# Designing a minibinder for an ArsR family regulator

The target, a bacterial DNA-binding transcriptional regulator of the ArsR family: MEVGDTFIAAFSDFFKIVGDTNRLRILFALKDGARSVSQIMDQTELPQTLVSFHLKTLRETGIVETKRSKTFVYYSVHDLQLIDDILSLSKHLEYFQPREVEFEFEWPPWKNCMMWRRDAR

The starting minibinder, 64 residues long: SDILAEAMESFFRRKGMPDPKERVQKLEEKHGDDDEAIVAELMEIYGIEEEELMKEFDKDLQNQ

Predicted complex (target, then binder):
């Protein structure tokens, strides 16, 4: 397959959507299954409007989908393999040099991150 | 979206801005359905990050 301009533009757009800090937090909150807005808020500690705002983007782009169960709408990742694929890219953080504002913790981030230390045992 | 529009109107009203509904309408006319562009403009105007802006909007949702 030849990598042309159309593929590059589409892949760039995909990364821009999934690369948002708050959308990543929401995606990781969905790693273990479908959740309502309130459940995502509890797990991420994000405001309701922010969670709803980003879920709309994720749903409109096909990354998450909805399922009604009685009075609640539940969100789930269309294909959970996406979460594993994103995590597989984390190996590149070992040599990555961030260009943004200084971090208050040691780099790479997983040295102090409990989520990264948890194994799927 | 209707939730974002209501939150913005209530936010402008709480901050004492003149003509809250007209301010929301102008943002919607300028950006159309691009809610991310609207949010980005508000973040720039008030010099705050997205999470802080959305926390302000949440105050208005709970004070109905």
């Amino acid at each position: 397959m030849e990598v042309g301009d159309t593929f590059i533009a589409a892949f760039s757009d995909f990364f821009k959507i999934v690369g948002d800090t708050n959308r990543l937090r929401i995606l990781f909150a969905l790693k273990d299954g479908a959740r309502s807005v309130s459940q995502i808020m509890d797990q991420t500690e994000l405001p309701q409007t922010l969670v709803s705002f980003h879920l709309k983007t994720l749903r409109e782009t096909g990354i998450v989908e909805t399922k009604r169960s009685k009075t609640f709408v539940y969100y789930s990742v269309h294909d959970l393999q996406l979460i594993d694929d994103i995590l597989s890219l984390s190996k590149h953080l070992e040599y990555f040099q961030p260009r943004e504002v200084e971090f208050e913790f040691e780099w790479p981030p997983w040295k102090n991150c409990m989520m990264w230390r948890r194994d799927a045992r | 979206s209707d939730i974002l529009a209501e939150a913005m109107e209530s936010f402008f009203r709480r901050k004492g801005m003149p003509d809250p509904k007209e301010r929301v309408q102008k943002l919607e006319e300028k950006h159309g359905d691009d809610d991310e562009a609207i949010v980005a403009e508000l973040m720039e105007i008030y010099g705050i990050e997205e999470e802080e802006l959305m926390k302000e909007f949440d105050k208005d949702l709970q004070n109905q």

The site on the target combines helical residues N22, R23, Q48, T49, L50, S52, F53, H54, K56 and T57 with loop residues D20, E45, L46 and P47. Every structure and binding outcome here is computed, and none is measured.

Each step mutates the template, meaning the best binder so far. The first template is the starting design, which has no reliably predicted position on the target.

## Step 1: D35I, E51Y, D58L

Q: Is predicted binding weaker or stronger with D35I, E51Y and D58L?

A: Weaker. Three acidic residues in the binder's helices 3 and 4 give way to greasier ones. Neither version docks convincingly, so contacts cannot explain the drop. The template stays.

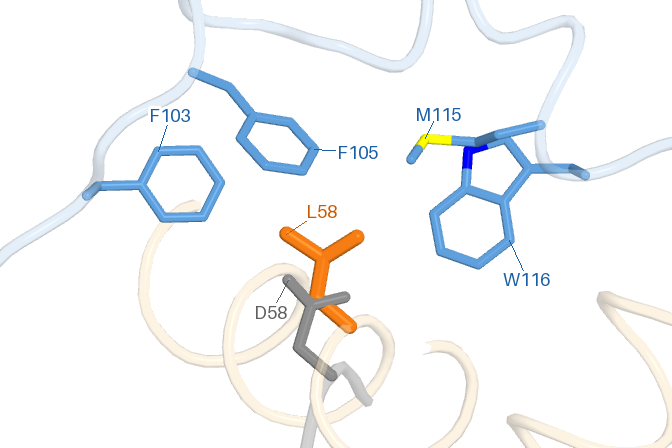
D58L with the old binder overlaid on the new pose, showing the old side chain in gray, the new in orange and target F103, F105, M115 and W116 in blue. These views use one predicted model apiece and draw its polar contacts as dashes; the text goes by what most predictions agree on, which may be fewer bonds.

## Step 2: E36D

Q: Does E36D help or hurt predicted binding?

A: It helps. The binder now has a credible pose, in which D36 on helix 3 forms a salt bridge with target R23. An acid suits that positive partner, though why the shorter one does better here is unclear. This becomes the template.

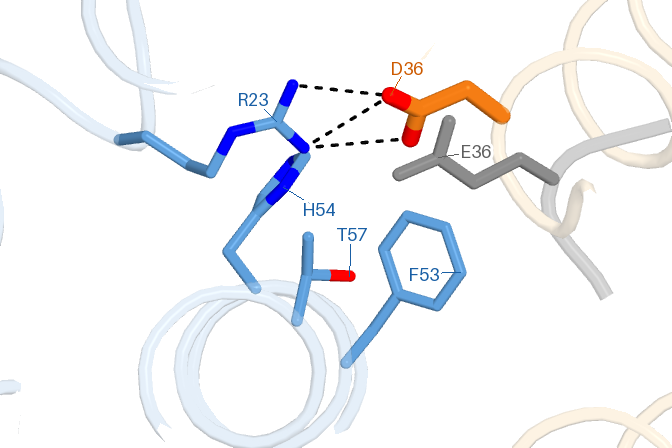
E36D with target R23, F53, H54 and T57.

## Step 3: I3Q, E51W, D58V

Q: Should I prioritize a binder with I3Q, E51W and D58V?

A: No, predicted binding falls sharply, and the pose becomes uncertain. In the template, binder I3 rests against target S52 and binder E51 against target P47. Binder D58, on helix 4, hydrogen bonds to the target's Q48 and T49 backbone and the T49 side chain. Valine's side chain cannot make those bonds, a plausible cause among three simultaneous changes.

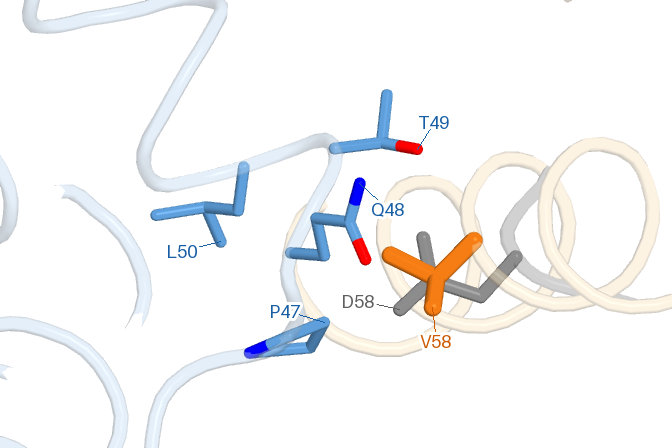
D58V overlaid on the template's pose, with target P47, Q48, T49 and L50.

## Step 4: R14K, E50Y, Q62E

Q: Is the R14K, E50Y, Q62E variant expected to keep, gain or lose binding?

A: It is likely to lose a great deal, and no dependable pose remains. Binder R14 and Q62 have no lasting contact with the target, while E50 on helix 4 hydrogen bonds to target N22 and H54 and leans on target L50. That makes the bulky tyrosine the main suspect.

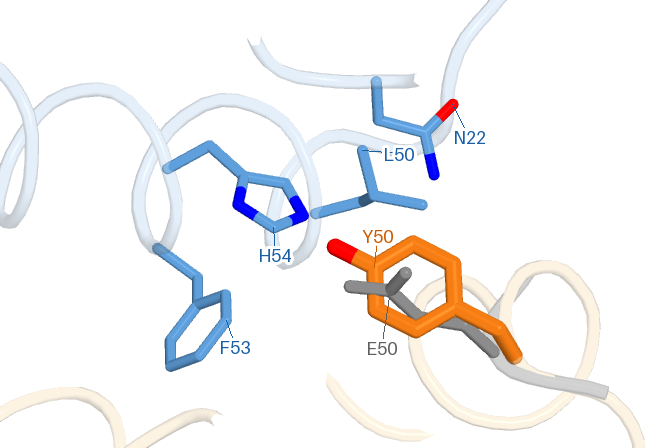
E50Y overlaid on the template's pose, with target N22, L50, F53 and H54.

## Step 5: D36E, E51Y, M54F

Q: True or false: the D36E, E51Y, M54F variant is predicted to bind less tightly than the template.

A: False, it is predicted to bind more tightly. The restored binder E36 keeps the salt bridge to target R23 and also reaches target F53. On helix 4, Y51 covers target L46 as well as P47. Binder F54 lies against target P47, T49, L50 and F53, as methionine did, and adds a backbone hydrogen bond to T49.

Binder L4 loosens its hold on target F53, but the new rings may bury more hydrophobic surface overall. The credit is shared, and all three mutations enter the template.

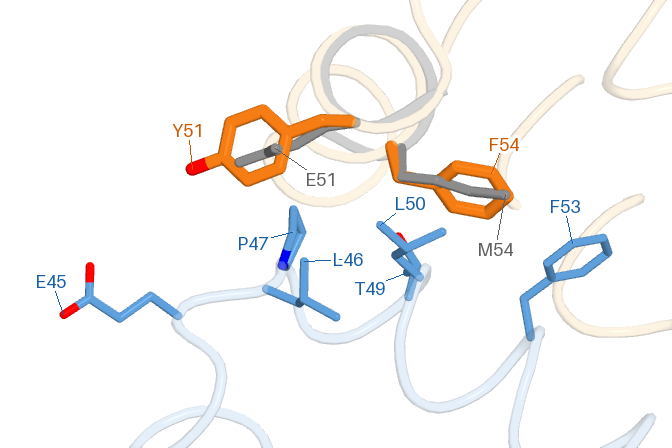
M54F and E51Y with target E45, L46, P47, T49, L50 and F53.

## Step 6: L4P, E36Q, D58Q

Q: Weaker or stronger in prediction: the binder with L4P, E36Q and D58Q?

A: Much weaker, with no trustworthy placement. Binder L4 only grazes target F53, but proline could disturb helix 1. The glutamines remove the charges that face target R23 and the Q48–T49 backbone. Any of these could matter.

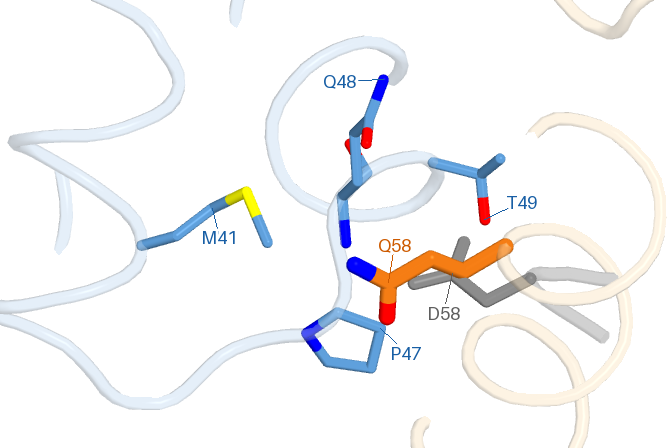
D58Q overlaid on the template's pose, with target M41, P47, Q48 and T49.

## Step 7: F57L

Q: Does F57L hurt or help modelled binding?

A: It hurts. Binder F57 on helix 4 sits against target T49, whereas the smaller leucine hardly reaches it, and the binder shifts. The ring's reach seems useful at this edge of the interface, and F57 stays.

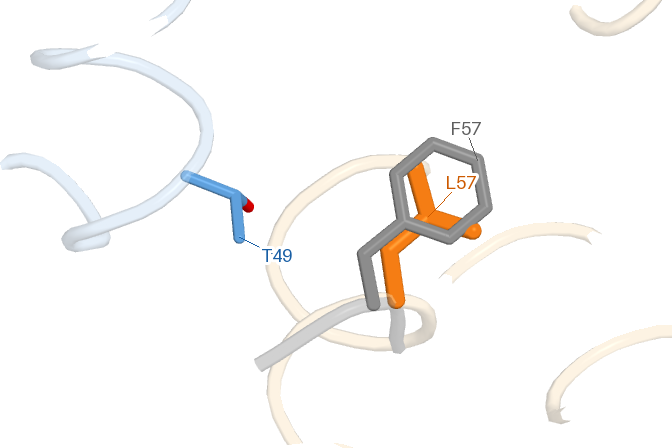
F57L with target T49.

## Step 8: I45V, E50Y, F54M

Q: Do I45V, E50Y and F54M together earn a place among the binders to make?

A: No, expected binding drops steeply and the docking is unresolved. Binder I45 on helix 3 makes no regular target contact. Methionine at binder position 54 supported a pose earlier, so suspicion falls more on E50Y, which again removes the acid that bonds to target N22 and H54.

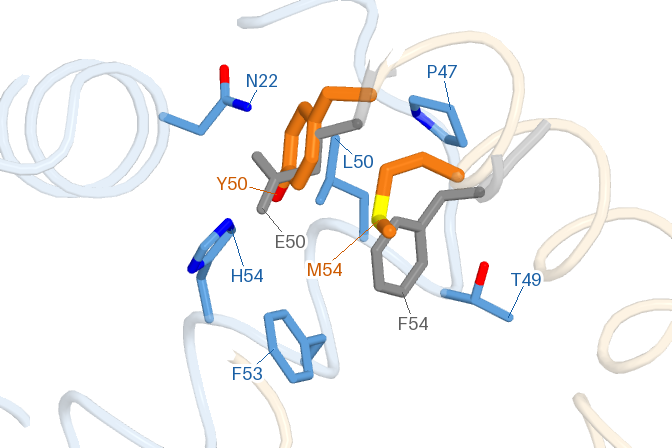
E50Y and F54M overlaid on the template's pose, with target N22, P47, T49, L50, F53 and H54.

## Step 9: E36F, V39T, D58T

Q: Should we expect E36F, V39T and D58T to keep, gain or lose binding?

A: Expect a large loss, with no clear binding position. Phenylalanine cannot form a salt bridge with target R23. V39T, on helix 3, adds a hydroxyl where valine meets target F53, and D58T removes the carboxylate by target Q48 and T49. Their separate costs are unknown.

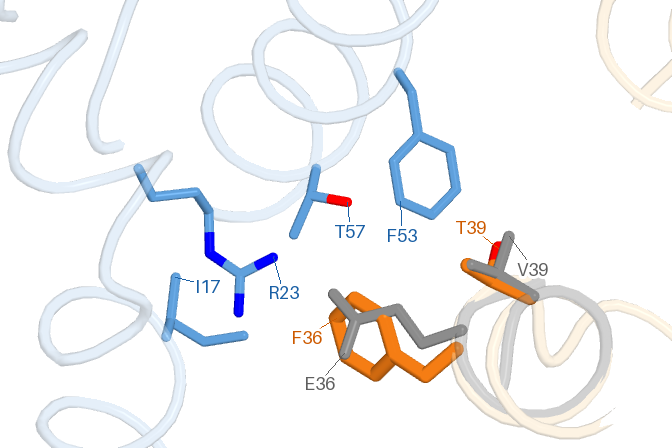
E36F and V39T overlaid on the template's pose, with target I17, R23, F53 and T57.

## Step 10: R14H, Q25K, E52Q

Q: True or false: R14H, Q25K and E52Q loosen predicted binding.

A: False, predicted binding is far tighter. These binder positions, on helices 1, 2 and 4, make no consistent target contact before or after. The pose moves and binder L61 leaves target T49, but the contacts do not explain the gain. All three are carried forward.

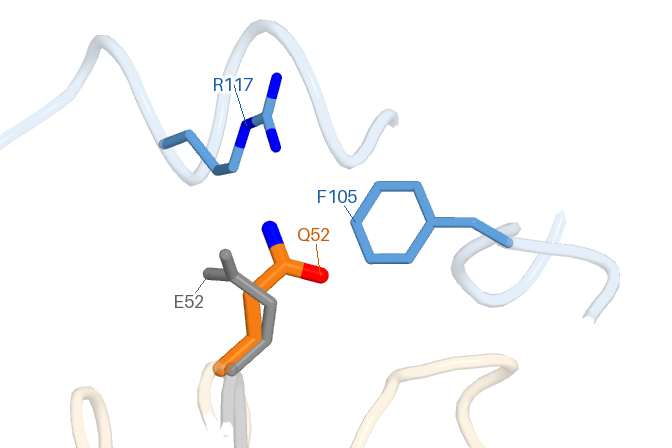
E52Q with the old binder overlaid on the new pose, showing target F105 and R117.

## Step 11: D2Q, L4V, E50V

Q: With D2Q, L4V and E50V, is computed binding weaker or stronger?

A: Far weaker, and the binder has no settled position. D2Q on helix 1 gives up a salt bridge with target K56, and L4V shortens a marginal contact with target F53. Valine also cannot replace binder E50's hydrogen bonds to target N22 and H54.

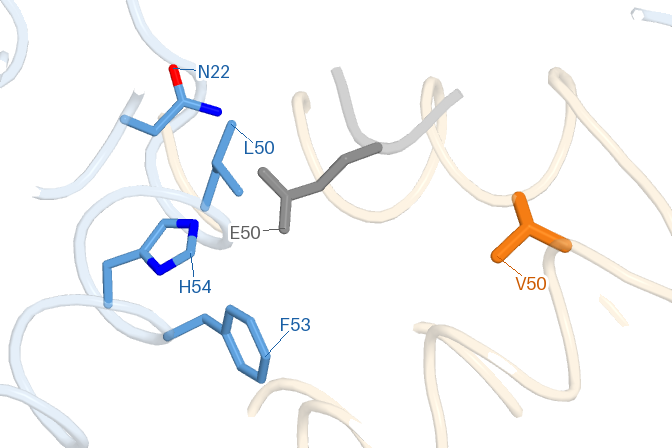
E50V overlaid on the template's pose, with target N22, L50, F53 and H54.

## Step 12: E50K

Q: Does E50K on its own help or hurt predicted binding?

A: It hurts badly. Binder E50 lies near target D20, a like charge, so lysine looks attractive on paper. It does form a salt bridge with D20 and still touches target L50. However, the hydrogen bonds to target N22 and H54 vanish and the pose shifts, suggesting that they are worth more than the new charge pair.

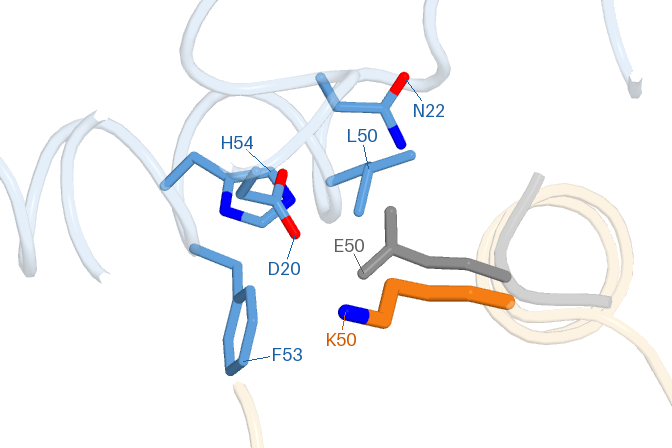
E50K with target D20, N22, L50, F53 and H54.

## Step 13: F11I, G16I, F54Q

Q: Should I prioritize the F11I, G16I, F54Q variant?

A: No, modelled binding is much worse and the pose is in doubt. Glutamine is probably too polar to replace binder F54 against target P47, T49, L50 and F53. Binder F11 in helix 1 and G16 in a loop sit off the interface, though changing them could disturb the fold.

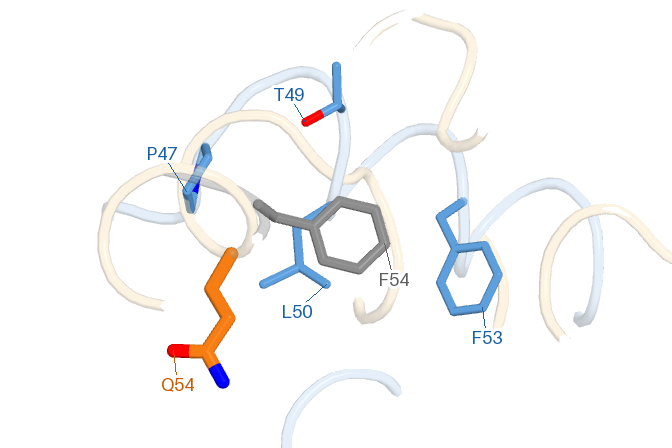
F54Q overlaid on the template's pose, with target P47, T49, L50 and F53.

## Step 14: I3G, Q52N, D58Y

Q: Is a binder with I3G, Q52N and D58Y likely to keep, gain or lose binding?

A: It is predicted to lose heavily, without a reliable pose. Binder I3 just brushes target T49, and binder Q52 has no stable partner. D58Y is the likeliest cause, putting a large ring where a compact acid bonds to target Q48 and T49.

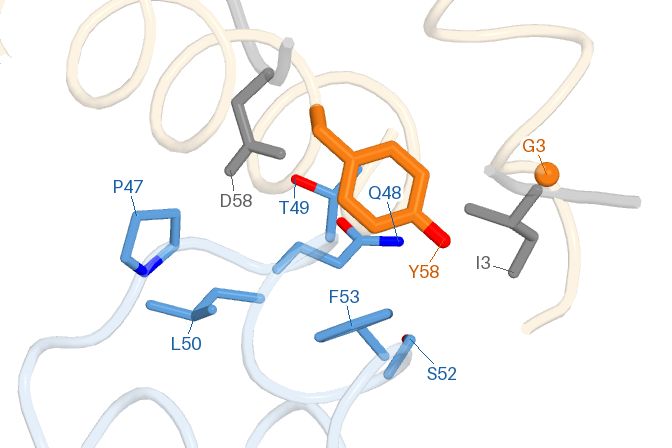
D58Y and I3G overlaid on the template's pose, with target P47, Q48, T49, L50, S52 and F53.

## Step 15: L4A, I48G, F54K

Q: True or false: the L4A, I48G, F54K variant is expected to bind less tightly.

A: True, by a wide predicted margin, and its placement is uncertain. Lysine replaces binder F54 with a charge facing the largely hydrophobic patch around target L50 and F53. L4A trims a faint contact with target F53, and I48G may loosen a binder loop outside the interface.

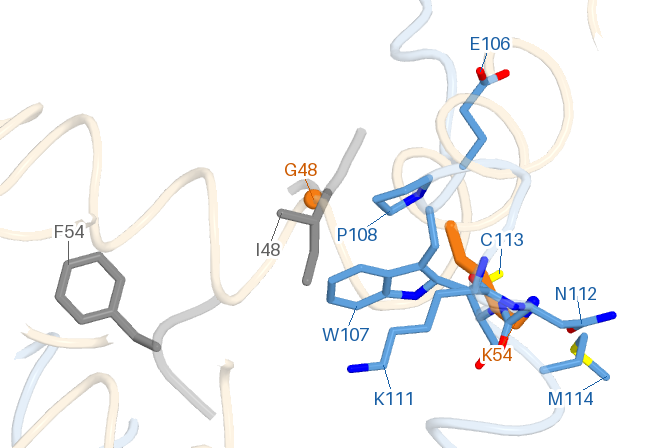
F54K and I48G overlaid on the template's pose, with target residues including W107, P108, C113 and M114.

## Step 16: D2L, L4A, D58Q

Q: Weaker or stronger, as modelled: D2L, L4A and D58Q?

A: Much weaker, with no convincing dock. Leucine cannot keep binder D2's salt bridge to target K56, and alanine has less reach toward target F53. Glutamine can hydrogen bond, but being longer and neutral, it may fit target Q48 and T49 less well than binder D58.

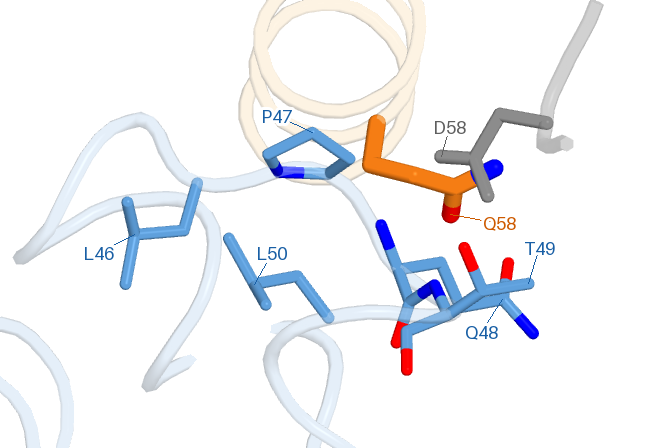
D58Q overlaid on the template's pose, with target L46, P47, Q48, T49 and L50.

## Step 17: E50L

Q: Does E50L alone hurt or help expected binding?

A: It hurts greatly. The new leucine nestles against target L50 and F53 but cannot hydrogen bond to N22 or H54. As the pose shifts, binder L4 gains contact with target F53 and binder Y51 with target L50. Meanwhile, binder D35 loses its salt bridge to target K56, binder E36 leaves target F53, and binder F54 leaves target P47.

Lysine and leucine both remove the clash of charges with target D20, yet both do worse. The glutamate's hydrogen bonds probably help align the whole interface.

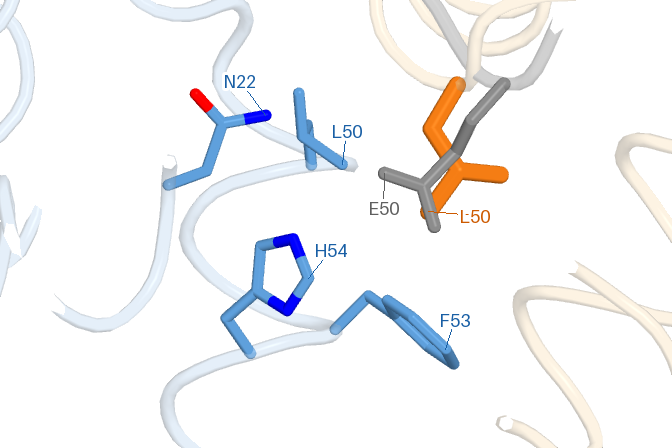
E50L with target N22, L50, F53 and H54.

## Step 18: E36D, D58G, K59R

Q: Is the E36D, D58G, K59R variant one to prioritize?

A: No, predicted binding falls a long way. Binder D36 keeps the bridge to target R23 but no longer reaches F53. Binder G58 and R59 only skim target T49, and D58's hydrogen bonds are gone. In the shifted pose, binder I3 meets target S52 and F53 and binder L4 meets F53, while binder F54 leaves target P47. Since D36 worked in an earlier template, D58G is the stronger suspect.

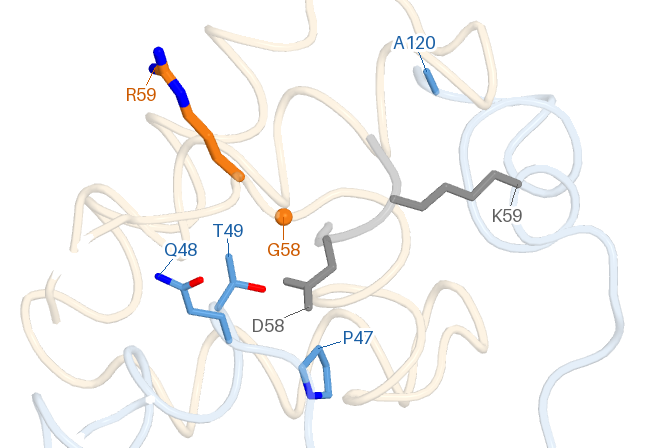
D58G and K59R with target P47, Q48, T49 and A120.

## Step 19: S10A, D35Y, V39I

Q: Are S10A, D35Y and V39I expected to keep, gain or lose binding?

A: They are likely to gain it. On helix 3, D35Y trades a salt bridge with target K56 for a ring lying against both K56 and F53. Binder I39 keeps valine's contact with target F53, and position 10 on helix 1 stays off the interface.

The pose adjusts, bringing binder L4 onto target T49 and F53, while binder Y51 leaves target L46 and binder F54 leaves target P47. Better burial of F53 may explain the gain, though no mutation is isolated. All three are kept.

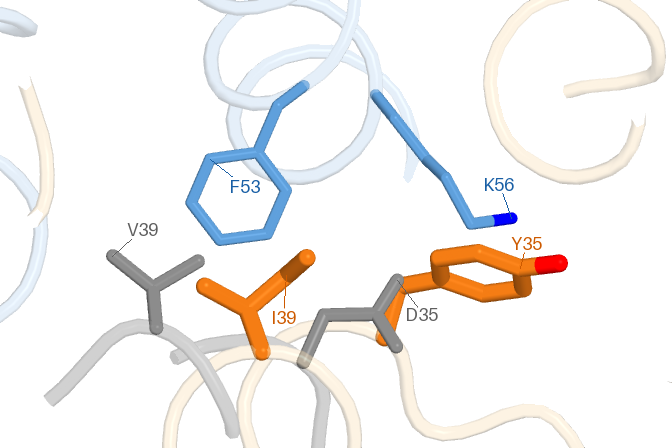
D35Y and V39I with target F53 and K56.

## The resulting binder

The best design overall: SDILAEAMEAFFRHKGMPDPKERVKKLEEKHGDDYEAIIAELMEIYGIEEYQLFKEFDKDLQNQ

It carries S10A, R14H, Q25K, D35Y, V39I, E51Y, E52Q and M54F, with position 36 back at glutamate. Its interface is confidently modelled and its predicted binding is far better than the start's, though whether it really binds is unknown.

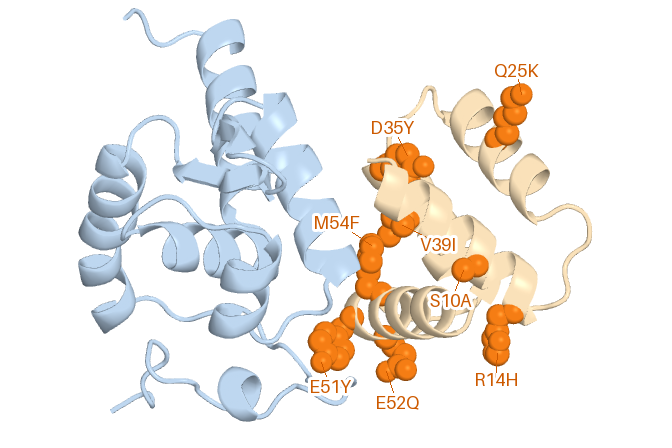
The final complex, with the target in pale blue, the binder in pale orange and side chains that differ from the start as orange spheres.

## What this target wants

The predictions favor three acidic anchors on the binder. E50 hydrogen bonds to target N22 and H54 despite the nearby D20, and has the clearest support because single substitutions isolate it. D58 bonds to the target's Q48–T49 backbone and T49 side chain. Every variant replacing it does worse, though always alongside other mutations. Position 36 pairs with target R23 as either acid, and the final glutamate also touches target F53 and hydrogen bonds to T57.

Between these anchors, the predictions favor hydrophobic and aromatic side chains. Binder F54 covers target T49, L50 and F53, while binder L4, Y35 and I39 help enclose F53. Binder F57 rests on target T49, and binder Y51 and K55 on target P47.

They argue against replacing E50 to gain a salt bridge or hydrophobic contact, and against shrinking F57 to leucine. Less directly, they disfavor removing the acid at 36 or 58, or putting a polar or charged residue at 54.